Researcher: The target is an archaeal 4Fe-4S ferredoxin: MYPIINKDYCKGCNLCVEVCPRRVFEKGMEITHRGYYAAVVKYKEQCTNFKIPNGGKPLCEICWLTCPEHAIEFKED
The starting nanobody, numbered sequentially like the target, is: QVQLQESGGGLVQAGGSLRLSCAASGYTSSIGPMGWYRQAPGKEREFVAAIARSGYTVYADSVKGRFTISRDNAKNTVYLQMNSLKPEDTAVYYCAALSREYYPRKYWGQGTQVTVSS

Structure prediction before any mutation:
């Protein structure tokens, strides 16, 4: 289980970059069609939840709590 | 559904301390991270602190070293111990929680006023 960013919602505030304990996110370098530098998931395997099996309870979702645009979701394999 | 109820706000002199509490009720078994935001008059709501289900904590730079977030998972309650309070900490403090009942959803409390006088 790992985070993904929905570029349609993300406005590039970079709170997820600041708050992640495992430095999963980085500032984006490409402008979206909405004119924002959306954050990117660079190191999904460093996420605390990465080894949690599908349907399990996540241990850390701080990035999702803090995102003001609700642009972060967790993908299961 | 999750309901969040804050308590412990009030008026305090600068340098003083307050402890905020936020109790969650309803479908609490699906609650993941919990946290605190604040909003001063005429300003946007800003992040203060959050705590993951694992116990990992993060703080805004403006409160680091002065505020401590903690949680009691058995009581589904999050706490914010605020020490060395400053007039600029004056705001309505909101509890927030993330829950995965049917799909992921962020819940907010009603807010509690904290006023720090000089």
């Amino acid at each position: 289980m790992y985070p993904i960013i929905n570029k349609d919602y993300c406005k590039g505030c970079n709170l997820c970059v600041e708050v992640c304990p495992r430095r999963v996110f980085e500032k984006g370098m490409e402008i979206t069609h909405r004119g924002y530098y959306a954050a990117v998931v660079k190191y999904k395997e460093q996420c605390t939840n990465f080894k949690i099996p599908n349907g399990g309870k996540p241990l850390c979702e701080i990035c999702w709590l803090t995102c003001p645009e609700h642009a972060i979701e967790f993908k299961e394999d | 559904q999750v309901q969040l109820q804050e308590s412990g706000g009030g008026l305090v002199q600068a340098g003083g301390s307050l402890r905020l509490s936020c109790a969650a009720s309803g479908y609490t078994s699906s609650i993941g991270p919990m946290g605190w935001y604040r909003q001063a008059p005429g300003k946007e709501r800003e992040f203060v602190a959050a705590i993951a289900r694992s116990g990992y904590t993060v703080y805004a730079d403006s409160v680091k070293g002065r505020f401590t977030i903690s949680r009691d998972n058995a009581k589904n309650t999050v706490y914010l111990q605020m020490n060395s309070l400053k007039p600029e900490d004056t705001a309505v403090y909101y509890c927030a929680a993330l829950s995965r009942e049917y799909y992921p959803r962020k819940y907010w409390g009603q807010g509690t006023q904290v006023t720090v006088s000089s």

Modeller: Every structure and binding effect here is computed, and none is measured.

Researcher: Take P33→K + V58→F + R100→W + K106→N. On the target, P33 touches E61 and L65, V58 touches V19 and I62, R100 pairs with E61, and K106 hydrogen-bonds to the L65 backbone. Would you anticipate weaker binding?

Modeller: Yes, weaker binding is anticipated, and no reliable pose emerges. Crowding or the lost salt bridge could be responsible, but the four mutations can't be separated.

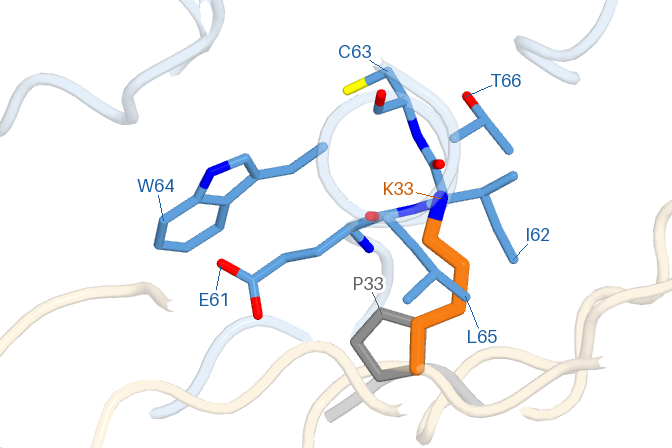
P33→K overlaid on the parent's pose near target E61 and L65, with the old side chain gray, the new one orange and target residues blue. Only one of the repeated predictions is pictured each time, with dashes for its possible hydrogen bonds; the text counts only contacts that most of the models share.

Researcher: K106, in CDR3, also rests against target L65 and H70. Does K106→R hold on as well as the parent?

Modeller: Just as well, by prediction. Arginine adds hydrogen bonds to target H70 and the C67 backbone, without evident benefit. Either long, positive side chain seems to serve, and lysine stays.

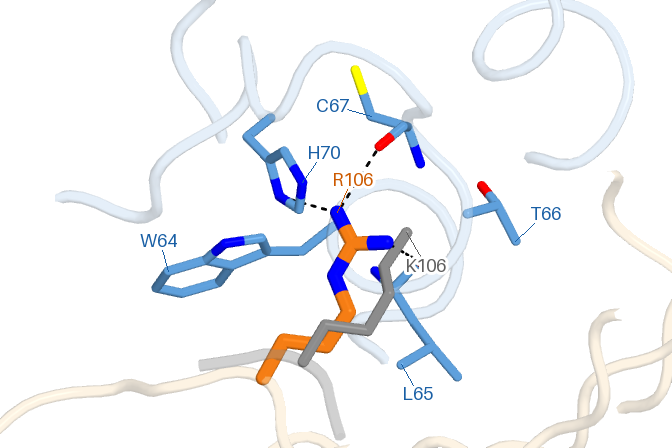
K106→R beside target L65, C67 and H70.

Researcher: On the target, S54 bonds to the L59 backbone, L98 and P104 touch W64, and R100 meets P58 and E61. True or false: S54→Y + L98→A + R100→P + P104→L would impair recognition?

Modeller: True in the prediction, which finds no dependable pose. Moving a proline within CDR3 while shortening L98 may disturb the loop facing target W64.

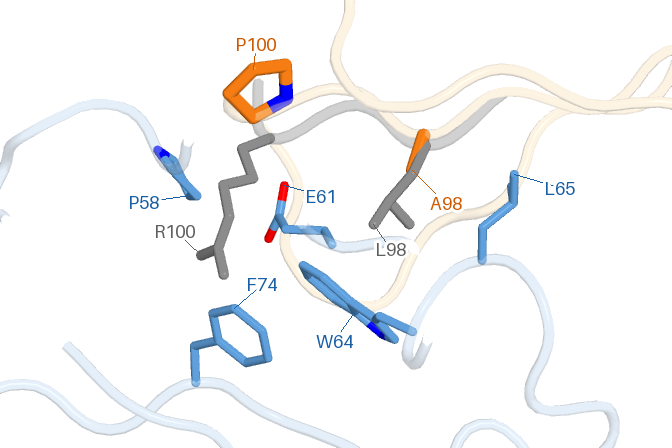
R100→P and L98→A overlaid on the parent's pose near target P58, E61 and W64.

Researcher: What does P33→A alone do to affinity? That CDR1 proline lies against target E61 and L65.

Modeller: It raises the predicted affinity, making this the new parent. Alanine keeps both contacts, and the binder's R53 gains contacts with target K57 and L59, including a backbone hydrogen bond to L59. Removing the rigid ring may let the loops settle closer.

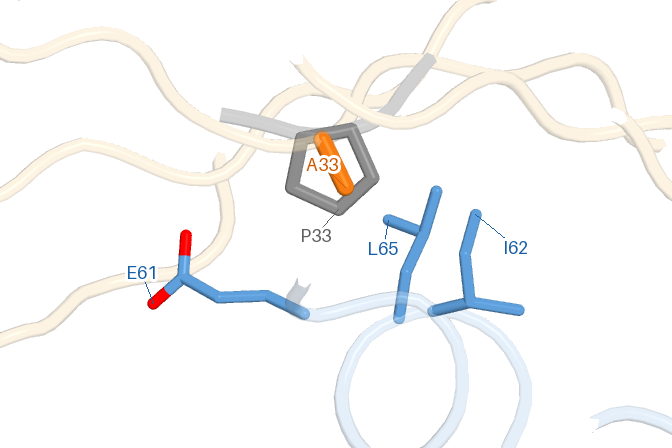
P33→A next to target E61, I62 and L65.

Researcher: Good or bad for binding: R53→S + Y56→E + V58→G + R100→V? R53 sits near the like-charged target K57. Also on the target, Y56 touches P21 and I62, V58 covers V19 and I62, and R100 pairs with E61.

Modeller: Very good, as modelled, and it becomes the parent. S53 hydrogen-bonds to target E61, E56 to target T48, and V100 lies against target W64. G58 makes little contact, but the binder's F47 now reaches target L15 and V19, and its A50 reaches I62. Less bulk and less repulsion from K57 plausibly allow a closer fit, though no single mutation can take the credit.

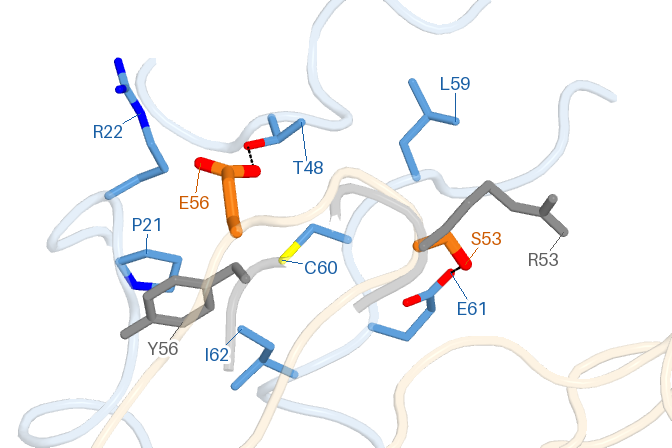
Y56→E and R53→S near target P21, T48, L59 and E61.

Researcher: G58, in CDR2, only grazes target V19 and I62. Would you expect G58→L to bind less well?

Modeller: Yes, much weaker binding is expected, with no trustworthy pose. Leucine suits those hydrophobic neighbours chemically, but there is probably no room for it in this fit.

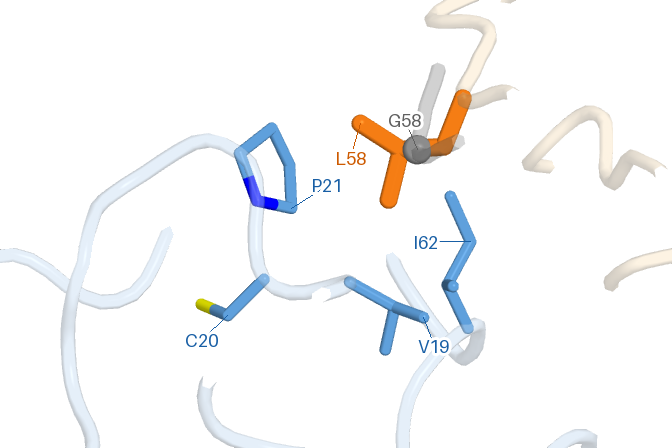
G58→L near target V19, P21 and I62.

Researcher: Does S53→N + S54→L + G58→F + Y59→R keep its hold? Both serines bond to the target's L59 backbone, S53 also to E61, while G58 and Y59 just brush target V19.

Modeller: No, its predicted hold is far weaker, and the pose is uncertain. Bulk at binder position 58 is again a suspect, although the other mutations may contribute.

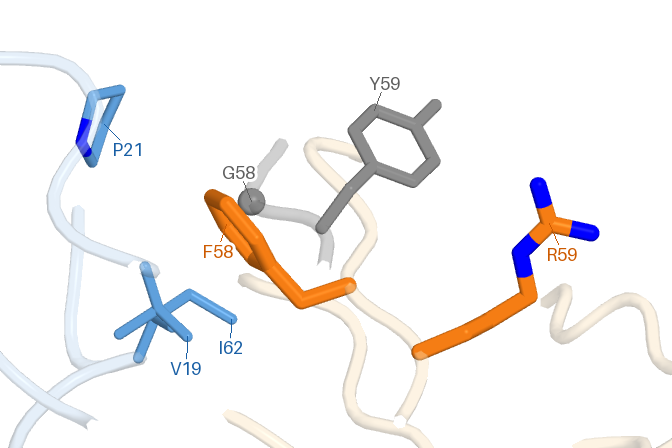
G58→F and Y59→R near target V19, P21 and I62.

Researcher: Suppose I say S29→P + S53→T + S54→I + Y59→F impairs recognition. S29 has no stable contact, S53 and S54 bond to target L59, and Y59 skims target E18 and V19. Is that true?

Modeller: True, the prediction is for poorer recognition. T53 still bonds to target E61, and I54 touches target T48 and L59, but both backbone hydrogen bonds to L59 disappear. Side chains that branch near the backbone may spoil that close pairing.

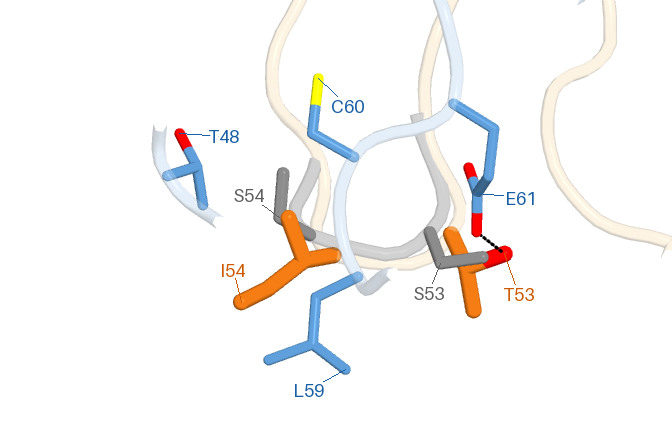
S53→T and S54→I beside target T48, L59 and E61.

Researcher: What happens to affinity with G32→R + E56→M + Y59→N + P104→I? G32 and Y59 scarcely reach the target, E56 hydrogen-bonds to its T48, and P104 touches its W64.

Modeller: The computed affinity falls. R32 forms a salt bridge with target E61 but comes close to the positive K57. M56 touches target P21, R22 and T48, without the hydrogen bond. That repulsion and the missing bond may outweigh the gains.

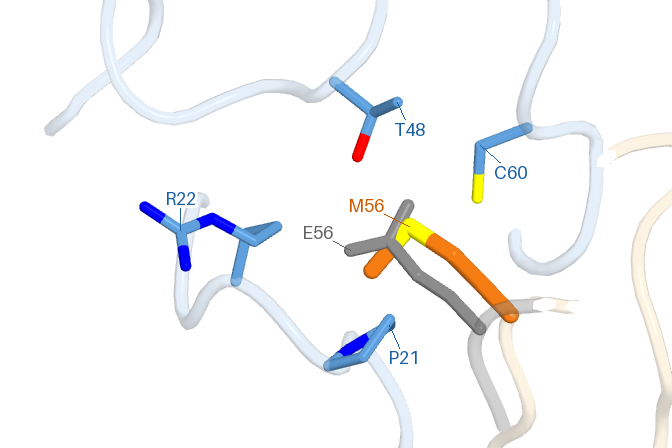
E56→M among target P21, R22 and T48.

Researcher: Is S29→Y + G32→S + A33→Y + V100→R good or bad? S29 and G32 make little or no contact, A33 sits against target E61 and L65, and V100 against target W64.

Modeller: Very bad for predicted binding, with no credible pose. Tyrosine may overfill the spot that alanine fits, though nothing isolates that effect.

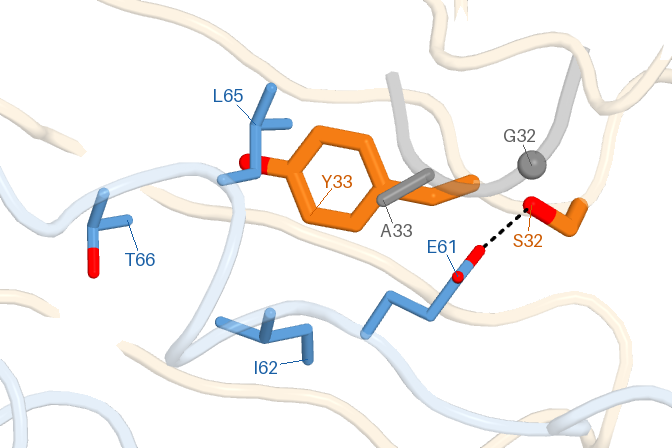
A33→Y and G32→S near target E61, I62 and L65.

Researcher: Should I anticipate weaker binding from G32→N + E56→T? G32 is at the fringe of target E61, and E56 contacts target P21 and T48.

Modeller: Yes, far weaker binding is anticipated, and the mutant has no settled pose. Threonine may be too short to reach target T48, but the asparagine could also be responsible.

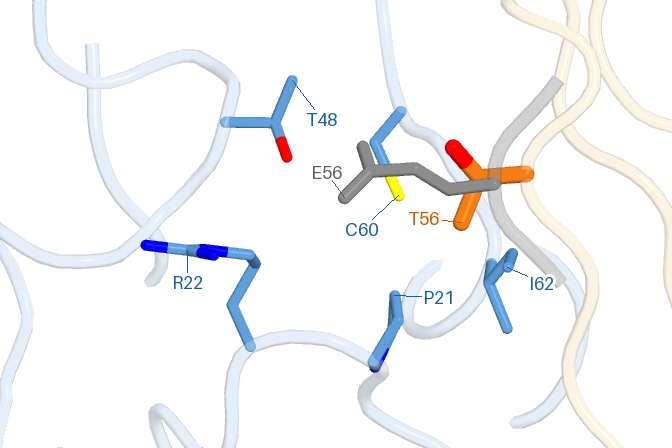
E56→T near target P21, R22 and T48.

Researcher: With G32 hardly meeting target E61 and Y102 lacking any stable contact, does G32→D + Y102→D hold on as well?

Modeller: Even better, by prediction, so both mutations carry forward. D32 forms a salt bridge with target K57, despite lying near the negative E61. The binder's V100 gains target K57 and P58, and its Y103 replaces P104 against target W64. Charge pairing may help, but so may a rearranged CDR3, even though D102 has no lasting contact itself.

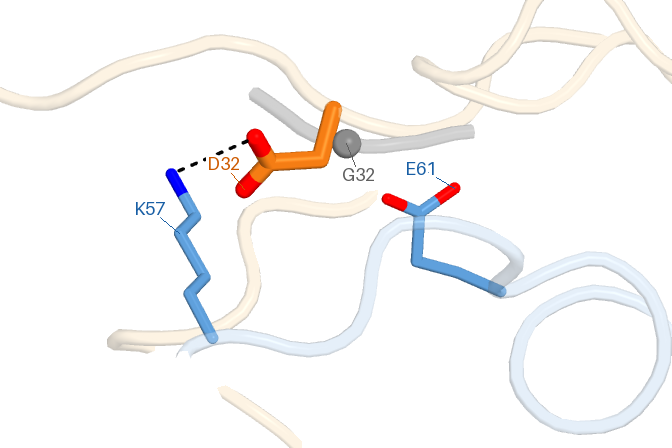
G32→D beside target K57 and E61.

Researcher: True or false: S29→Y + E56→Y + G58→D + V100→R would impair recognition? S29 remains free. On the target, E56 bonds to T48, G58 grazes V19 and I62, and V100 touches K57, P58 and W64.

Modeller: True, predicted recognition suffers greatly, and no pose is convincing. Aspartate would put a charge against the hydrophobic target V19 and I62, and arginine might repel target K57. Either could contribute.

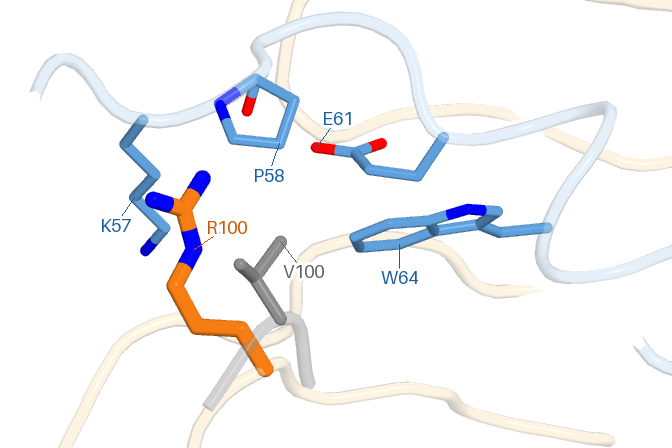
V100→R overlaid on the parent's pose near target K57, P58 and W64.

Researcher: In this parent, K106 bonds to the backbone of target L65 and C67. What does K106→R do to affinity here?

Modeller: It leaves the predicted affinity about the same. Arginine keeps the bond to L65 and loses the one to C67, which suggests that the latter is dispensable. Lysine is retained.

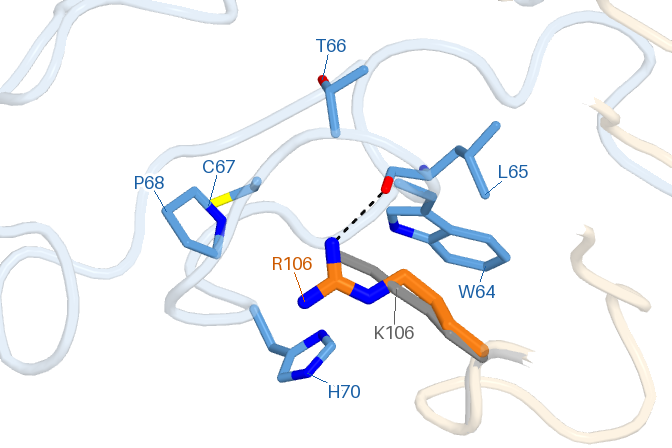
K106→R near target L65, C67 and H70.

Researcher: Good or bad: S54→Y + Y103→H? S54 pairs with the target's L59 backbone, while Y103 lies against target W64 and hydrogen-bonds to the I72 backbone.

Modeller: Very bad, as computed. Y54 preserves the contacts with target L59, but H103 has no stable contact. The shorter histidine probably can't span target W64 and I72, which makes it the likelier cause, though it isn't tried alone.

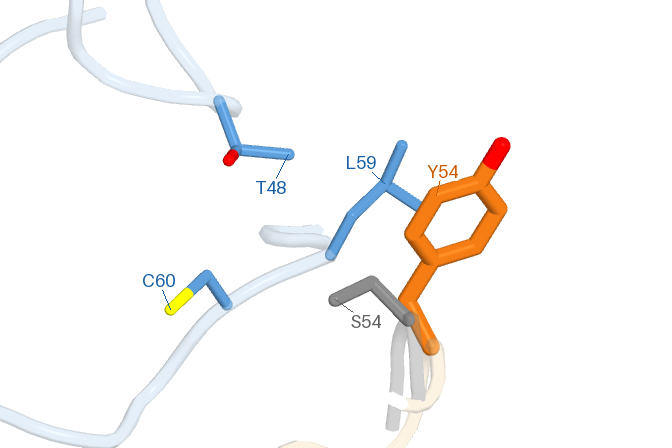
S54→Y beside target T48, L59 and C60.

Researcher: E101, in CDR3, has no persistent contact with the target. Would you anticipate weaker binding from E101→Y?

Modeller: No, comparable binding is anticipated. Tyrosine reaches target K57, but this contact seems too peripheral to matter. The parent keeps E101.

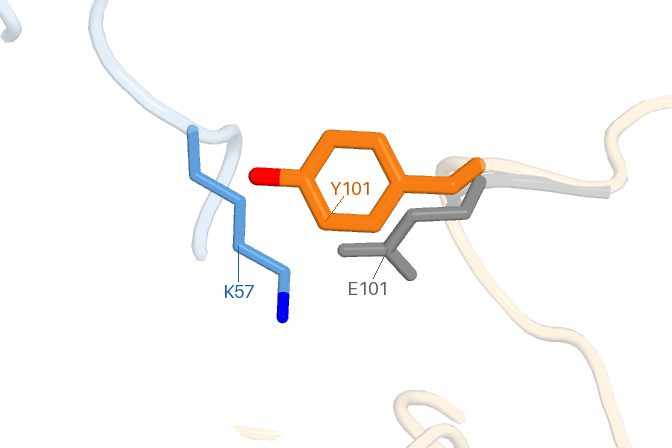
E101→Y near target K57.

Researcher: Does D32→G + A96→V hold on as well? D32 has its salt bridge with target K57, and A96 only skirts target L65.

Modeller: About as well, in the prediction, so the parent stands. The salt bridge goes, as does the binder's Y37 bond to target L65, while V96 rests against L65 and the binder's A33 regains a backbone bond to target E61. These changes may cancel, or the salt bridge may matter little.

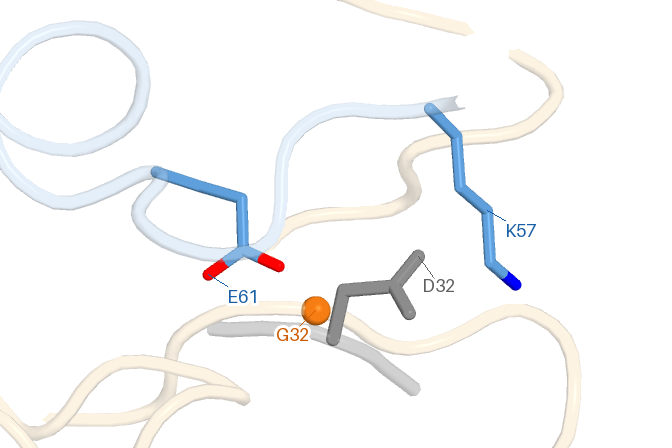
D32→G beside target K57 and E61.

Researcher: Which design is best overall?

Modeller: It carries G32→D + P33→A + R53→S + Y56→E + V58→G + R100→V + Y102→D and is predicted to bind far better than the start, with a confidently modelled interface. Its sequence is: QVQLQESGGGLVQAGGSLRLSCAASGYTSSIDAMGWYRQAPGKEREFVAAIASSGETGYADSVKGRFTISRDNAKNTVYLQMNSLKPEDTAVYYCAALSVEDYPRKYWGQGTQVTVSS

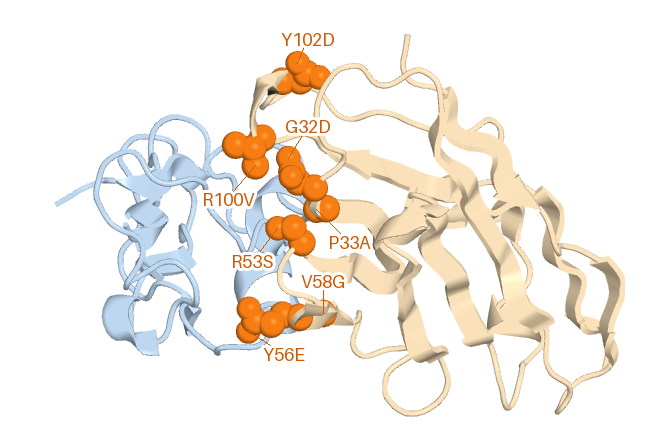
The final complex, with the target pale blue, the binder pale orange and side chains that differ from the start as orange spheres.

Researcher: What does this target want from a binder?

Modeller: The predictions favor a close fit around target residues 57 to 67, made largely with small side chains. In the binder, that means alanine at 33 and glycine at 58, with F47, A50 and A52 covering the hydrophobic patch of target L15, V19 and I62. Serines at 53 and 54 bond to the target's L59 backbone, S53 also engages E61, and E56 reaches T48.

Target W64 and L65 are met by the binder's hydrophobic L98, V100 and Y103, whose tyrosine also reaches the target's I72 backbone. The binder's Y37 and a lysine or arginine at 106 bond to the L65 backbone. Aspartate at 32 complements target K57 but appears optional.

The predictions disfavor leucine at binder position 58 most clearly. From combined mutations, they also caution against bulk at 33, branching at 53 and 54, replacing E56 or Y103, and positive charge near target K57. Extra contacts alone don't guarantee better predicted binding.